Client: The target is a Bacteroidota HTH marR-type domain-containing protein, possibly just one domain of it: MDKLCKIRDIQRAVNQFEQSFDKEYGISLNEGMALCSLLKQGCLSSGEIGELLGLTSSNNSKIMRSVESKGLVERVMGTKDRRQMYFSLTPEGKELISAITCEQVEISPLLQKLLE

The starting binder is a nanobody: QLQLVESGGGLVQAGGSLRLSCTASGSPDNMGWFRQGPGKEREFVAVIRVEVDATYYVDSVKGRFTISRDNAKNTLYLQMNSLKSEDTAVYYCAASERPSVAGYQYWGKGTRVTVSS

Predicted complex (target, then binder):
Amino acid sequence: MDKLCKIRDIQRAVNQFEQSFDKEYGISLNEGMALCSLLKQGCLSSGEIGELLGLTSSNNSKIMRSVESKGLVERVMGTKDRRQMYFSLTPEGKELISAITCEQVEISPLLQKLLE
Amino acid sequence: QLQLVESGGGLVQAGGSLRLSCTASGSPDNMGWFRQGPGKEREFVAVIRVEVDATYYVDSVKGRFTISRDNAKNTLYLQMNSLKSEDTAVYYCAASERPSVAGYQYWGKGTRVTVSS
């Protein structure tokens, strides 16, 4: 029982963090993680982003369309084969994710203790 | 274990050009160049997806640097033109066989580039 109560408290804290993240930055946590992956690796396909984040194909497609519609990523075209689509950050996307990684994001005391 | 060996670093005057090479013991699709300036963290410079010849550059080098790959020689190049003192760094070749939250999996030992004013 004590372990189940702790697990549920962690779930609530994560949900609250996701809501605050979205409110503060105008993107979901998964969207932010997609941008973070592109920041670290420069250029990734949609499938590679989904693999990195552990997302279903459907959920990943929604996230990539969302960040593209927000002007945060752009498509990268190859010169030889255009069937594989790659993405990279726009200047706007780089600015947003860099600001997030440089700021102290508000974290509940419970989550802070777990991250230490 | 993929092996990466950089070469081509050296001393060059501002406005000059330099070509870095990275010989790989295999043929990974995802390759790139990173650099670390004095007292700075390692930073992304350029990446190539070799199969489709898609490239991406950090803004500070766009139009000045060109990444390319000679698949027959398993060699990655970075052509650096219009060099500035801020380009002074140790340049590292990197490669990845699959995406990872840790970034690139294979790294060379680096080659030093010094741009004098």

Where do they meet?

Consultant: Numbering runs sequentially along each chain, not by an antibody scheme. The binder's CDR2 region lies against the target's strands and loops, around Cys43, Thr79, Lys80, Tyr86 and Ser88. CDR3 meets the target's helical residues Gln41, Glu48 and Leu52. All structures and effects on binding here are computed rather than measured, reflecting how a structure prediction model rates the interface. Each variant is built on the baseline, the best design so far, and compared with it.

Client: What does Asp53Leu/Tyr104Arg do?

Consultant: It is predicted to be harmful. In the baseline, Asp53 in CDR2 hydrogen-bonds to target Thr79 and rests against Lys80, while Tyr104 in CDR3 lies on target Gln41 and bonds to its backbone. The variant cannot be placed reliably. Leucine's inability to form a side-chain hydrogen bond may matter, but either mutation could be responsible.

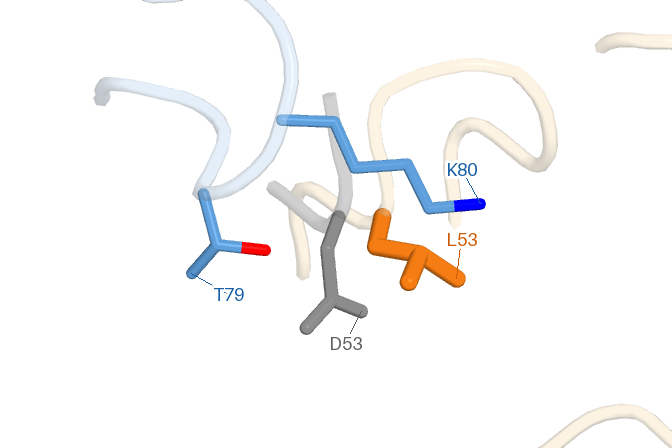
Asp53Leu beside target Thr79 and Lys80, with the old side chain gray, the new one orange and target residues blue. The close-ups each come from a single predicted structure, whose polar contacts are dashed; only those that persist from model to model count as bonds in the text.

Client: And Tyr56Phe, just past CDR2?

Consultant: That scores level with the baseline. Tyrosine touches target Gly42 and Ser88 and hydrogen-bonds to the Leu89 backbone. Phenylalanine, lacking the hydroxyl, keeps only Ser88, while binder Arg98 gains a salt bridge to target Glu51. The hydroxyl seems dispensable, or its loss is offset.

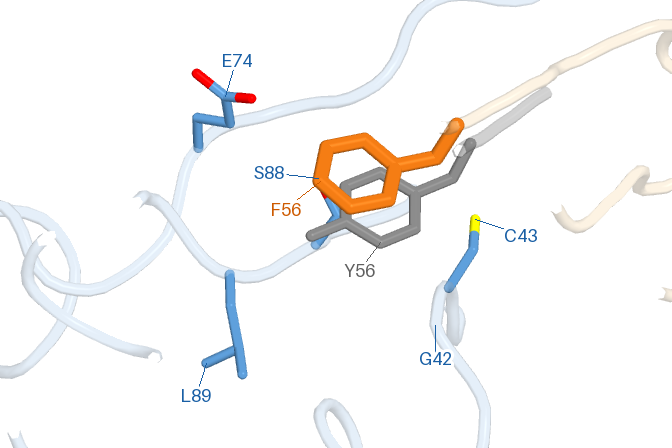
Tyr56Phe with target Gly42, Ser88 and Leu89.

Client: What about Pro99Met in CDR3?

Consultant: It scores below the baseline. Proline sits against target Glu48 and Leu52, and with methionine no dependable binding arrangement emerges. Proline's ring restricts the backbone, so it may hold the loop in a useful shape.

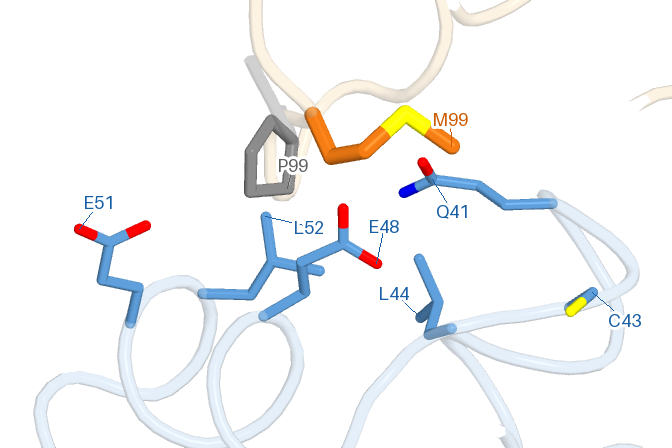
Pro99Met near target Glu48, Glu51 and Leu52.

Client: And next door, Ser100Ile?

Consultant: The prediction is that it is harmful. Ser100 hydrogen-bonds to target Gln41 through its backbone. Isoleucine could in principle do the same, yet the variant's placement is uncertain. Its larger, nonpolar side chain may fit this turn poorly.

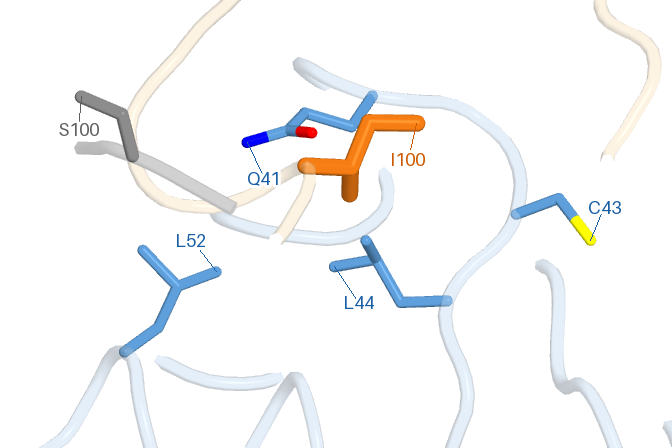
Ser100Ile laid onto the baseline pose, near target Gln41 and Leu52.

Client: How does Asp29Glu/Ser100Asn fare?

Consultant: It falls below the baseline. Asp29 in CDR1 only grazes target Tyr86, and Ser100 supplies that backbone bond to target Gln41. Both replacements are polar but larger. Without a trustworthy model of the complex, I cannot say which contacts change or which mutation is at fault.

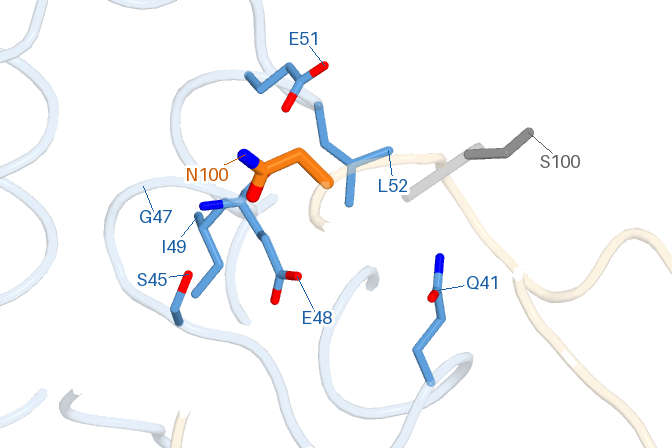
Ser100Asn superimposed on the baseline pose, with target Gln41, Glu48 and Leu52.

Client: What happens with Asn30Trp/Arg49Leu?

Consultant: The pair is predicted to be harmful. Asn30 in CDR1 hardly reaches target Gln41, but Arg49 in CDR2 forms a salt bridge with target Glu48, bonds to the Cys43 backbone and leans on Tyr86. The variant has no convincing pose. Leucine cannot supply arginine's polar interactions, a plausible cause, though the bulky tryptophan may contribute.

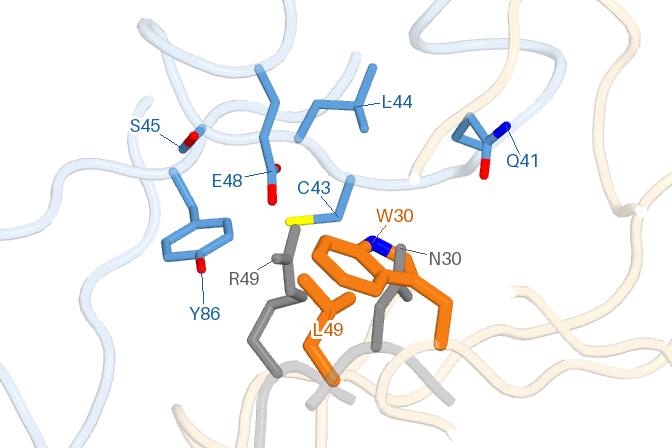
Asn30Trp/Arg49Leu with target Gln41, Cys43, Glu48 and Tyr86.

Client: And Pro99Asp?

Consultant: This scores below the baseline, and its contacts are unresolved. Aspartate would put a negative charge where proline meets target Glu48 and Leu52. Repulsion is possible, but neutral methionine also scores lower, so losing proline's shape is the simpler inference.

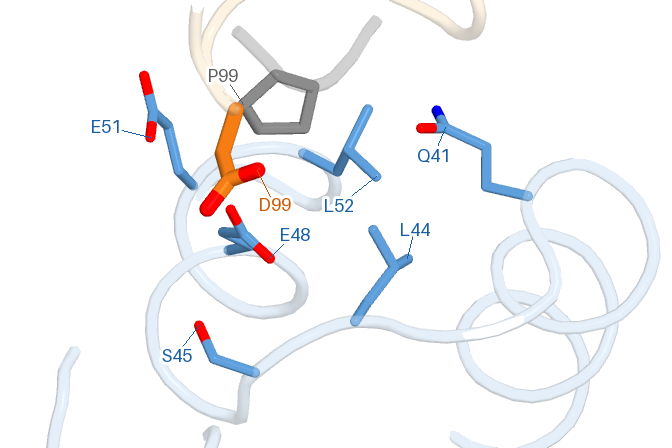
Pro99Asp overlaid on the baseline pose, beside target Glu48, Glu51 and Leu52.

Client: What of Arg49Asn/Gly103Ser?

Consultant: It is expected to be harmful, with no reliable docking. Asparagine is uncharged and probably too short to span target Cys43, Glu48 and Tyr86 as arginine does. Gly103 in CDR3 merely brushes target Gln41, but replacing it could also restrict the loop.

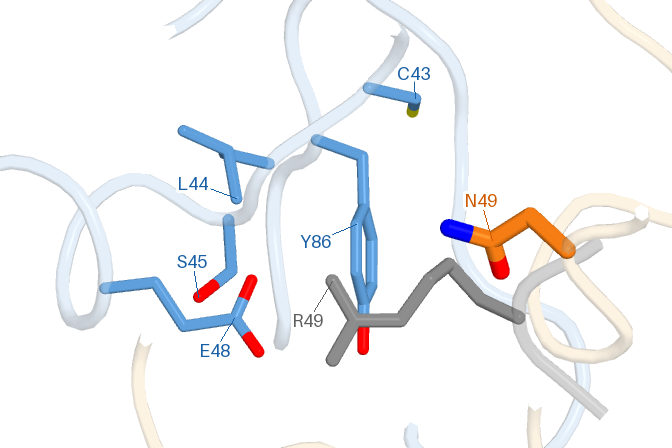
Arg49Asn among target Cys43, Glu48 and Tyr86.

Client: How about Ser100Thr/Tyr104Phe?

Consultant: That is predicted to be harmless, without improving on the baseline. Thr100 keeps the backbone bond to target Gln41, suggesting that a small hydroxyl-bearing residue suits this spot. Phe104 still lies on Gln41 but loses tyrosine's hydrogen bond, while the backbone of binder Gly103 gains one to the same residue.

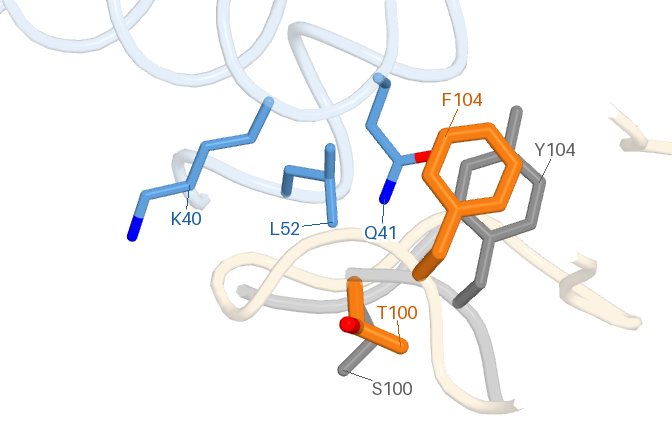
Ser100Thr/Tyr104Phe with target Lys40, Gln41 and Leu52.

Client: And Glu51Asp/Tyr104Gln?

Consultant: It scores about the same as the baseline. Binder Glu51 just skims target Lys80, and aspartate has no consistent partner. Gln104 trades tyrosine's hold on target Gln41 for glancing contact with Lys40 and Gln41. The binder shifts, its Asp53 losing the bond to target Thr79 and its Tyr56 leaving target Gly42 and Ser88. The contacts don't explain why this costs so little.

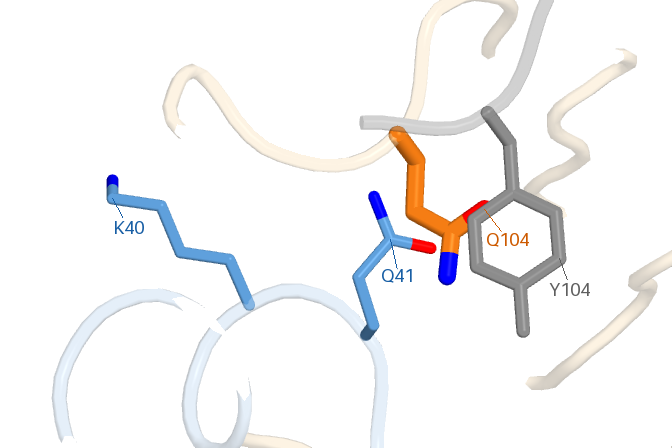
Tyr104Gln beside target Lys40 and Gln41.

Client: What does Pro99Trp do?

Consultant: It comes out below the baseline, and the binder's position is unclear. Tryptophan offers more surface than proline for target Glu48 and Leu52, but flexible, acidic and aromatic replacements now all score lower. That points to proline's compactness or backbone constraint.

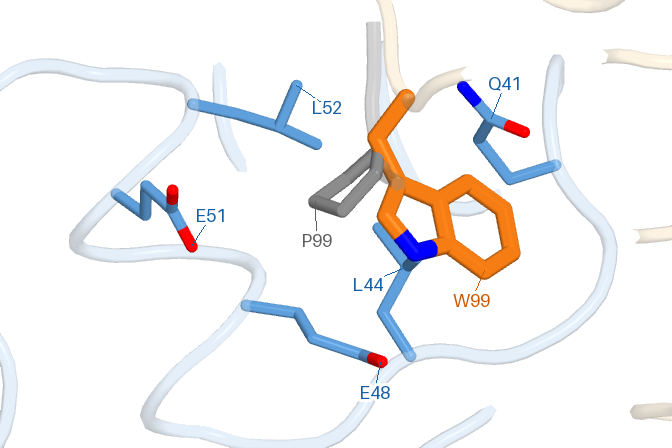
Pro99Trp near target Glu48, Glu51 and Leu52.

Client: And Arg49Phe alone?

Consultant: It is predicted to be harmful, and here the effect belongs to position 49. No credible pose results. A phenyl ring might rest on target Tyr86, but it can neither pair with Glu48 nor donate a hydrogen bond to the Cys43 backbone, so arginine's charged tip probably matters.

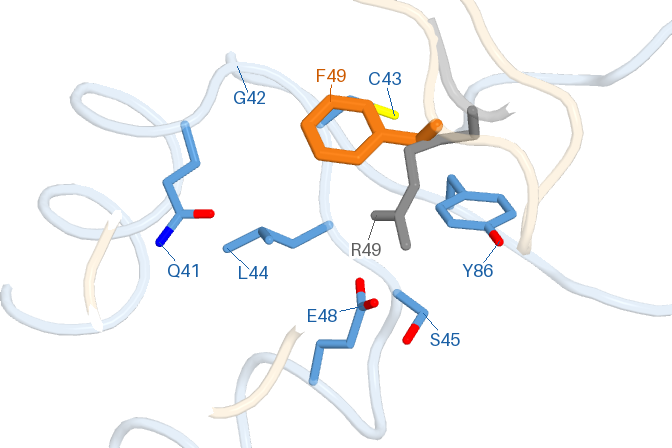
Arg49Phe laid onto the baseline pose, with target Cys43, Glu48 and Tyr86.

Client: What about Val52Asp in CDR2?

Consultant: It looks harmless in the prediction, scoring about even. Valine contacts target Gly78, Asp81 and Tyr86 and pairs backbone to backbone with Thr79 and Lys80. Aspartate retains Gly78, Tyr86 and the Thr79 pairing, and adds a hydrogen bond to Tyr86. Nearby, binder Asp53 swaps its bond to target Thr79 for a salt bridge with Lys80. These exchanges may balance out, and the baseline keeps valine.

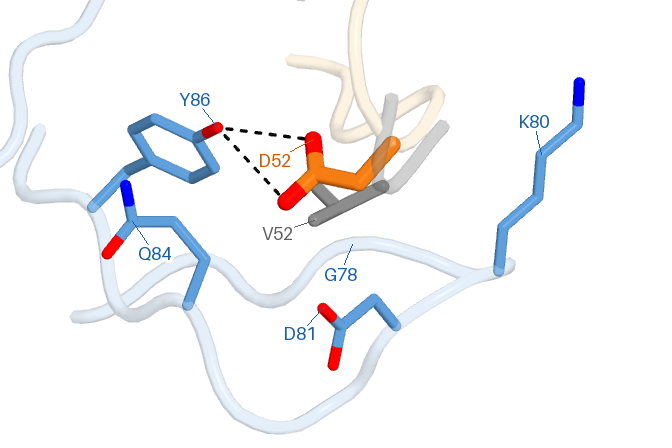
Val52Asp among target Gly78, Lys80, Asp81 and Tyr86.

Client: How does Tyr56Arg/Tyr104Trp compare?

Consultant: It roughly matches the baseline. Arg56 leaves target Gly42, keeps Ser88 and Leu89, and adds a salt bridge to Glu74 and a hydrogen bond to Ser88. Trp104 stays on target Gln41 but bonds to the Lys40 backbone instead, and binder Gly103 bonds to Gln41. Extra polar contacts bring no predicted gain, perhaps because shedding water offsets them.

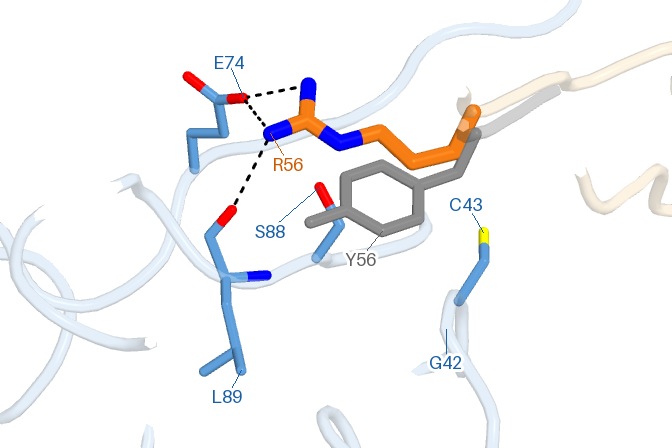
Tyr56Arg with target Glu74, Ser88 and Leu89.

Client: And Arg49Gln/Val52Arg?

Consultant: This one scores below the baseline and lacks a well-defined pose. Glutamine has no charge to offer target Glu48, and a long arginine replaces the compact valine against target Gly78, Asp81 and Tyr86. Losing Arg49 could be enough, but the two effects aren't separated.

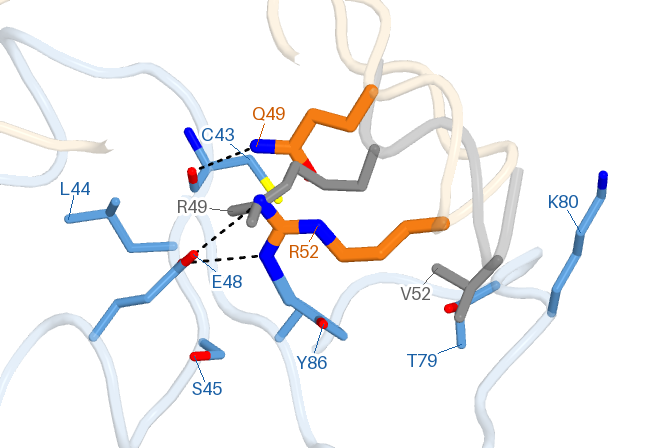
Arg49Gln/Val52Arg near target Glu48, Thr79, Lys80 and Tyr86.

Client: What does Tyr56His do?

Consultant: It scores far above the baseline and replaces it. Histidine keeps the contact with target Ser88 and the bond to the Leu89 backbone, gives up Gly42, and now both touches and hydrogen-bonds to Glu74. Elsewhere, binder Arg49 settles against target Cys43, and binder Ser96 and the Arg98 backbone bond to target Gln41, though binder Phe44 leaves target Gly42. Arginine also reached Glu74, without a gain, so I infer that the smaller polar ring lets the whole interface seat better.

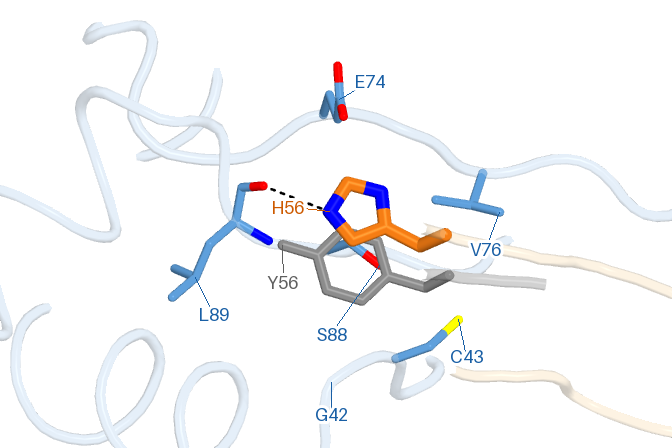
Tyr56His with target Gly42, Glu74, Ser88 and Leu89.

Client: With His56 in place, what about Thr55Leu?

Consultant: It is predicted to be harmless, but no better, and is not kept. At this end of CDR2, threonine and leucine both scarcely reach target Val76, so the added nonpolar surface probably has little to bury itself against.

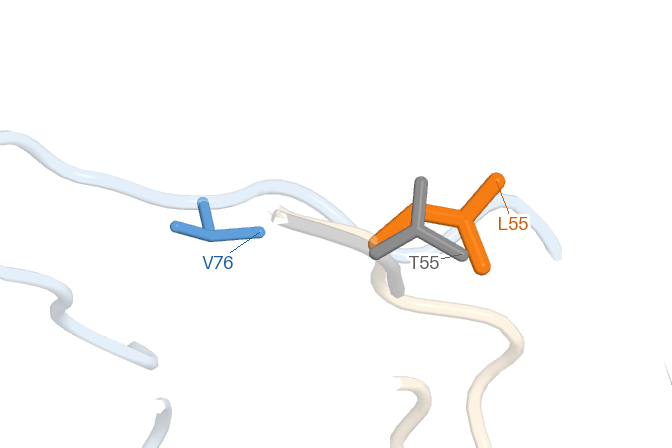
Thr55Leu beside target Val76.

Client: And Arg98Lys/Tyr104Met?

Consultant: Together they are predicted to be helpful, and both join His56 in the baseline. Lys98 preserves arginine's backbone bond to target Gln41. Met104 stays against Gln41 but gives up tyrosine's hydrogen bond and its contact with target Lys40. Binder Phe44 regains target Gly42 and binder Pro99 reaches target Glu51, while binder His56 loses its hydrogen bond to target Glu74. Better packing may outweigh the lost bonds, but neither mutation can be credited alone.

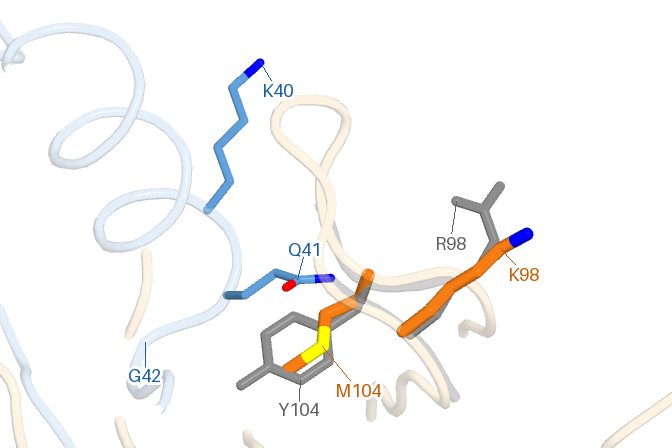
Arg98Lys/Tyr104Met with target Lys40, Gln41 and Gly42.

Client: How does Arg49Gln/Ser96Gly fare?

Consultant: It scores far below the baseline, and the complex cannot be modelled with confidence. The mutations remove both the arginine that engages target Cys43, Glu48 and Tyr86 and the CDR3 hydroxyl that bonds to target Gln41. Disturbing both loops at once may explain the size of the drop.

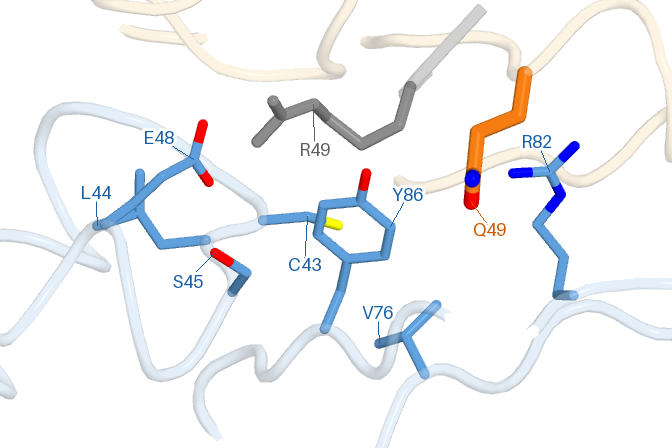
Arg49Gln among target Cys43, Glu48 and Tyr86.

Client: Which design comes out best overall?

Consultant: Tyr56His/Arg98Lys/Tyr104Met, which scores far above the start, with a moderately confident predicted interface: QLQLVESGGGLVQAGGSLRLSCTASGSPDNMGWFRQGPGKEREFVAVIRVEVDATHYVDSVKGRFTISRDNAKNTLYLQMNSLKSEDTAVYYCAASEKPSVAGMQYWGKGTRVTVSS

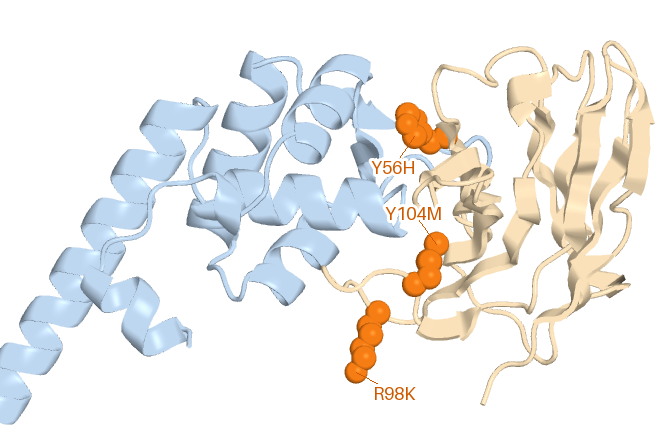
The whole final complex, with the target pale blue, the binder pale orange and the side chains of Tyr56His/Arg98Lys/Tyr104Met as orange spheres.

Client: So what does this target want from a binder?

Consultant: The predictions favor a long, positive hydrogen-bond donor at binder position 49, where arginine spans target Cys43, Glu48 and Tyr86, and a compact, rigid proline at 99 against target Glu48, Glu51 and Leu52. At 56 they favor histidine's small polar ring beside target Ser88 and Leu89, the clearest single gain.

Much of the remaining modelled interface uses the binder's backbone. Position 52 pairs with the target's Thr79 loop and accepts valine or aspartate, with Asp53 adding a polar contact alongside. The CDR3 backbone and the Ser96 hydroxyl gather around target Gln41. There, binder position 100 suits serine or threonine, while 104 accepts several uncharged side chains and scores best as methionine together with Lys98.

The predictions argue against replacing Arg49 or Pro99, or putting isoleucine at 100. Asparagine at 100, leucine at 53 and arginine at 52 or 104 also deserve caution, though each scores lower only as part of a pair.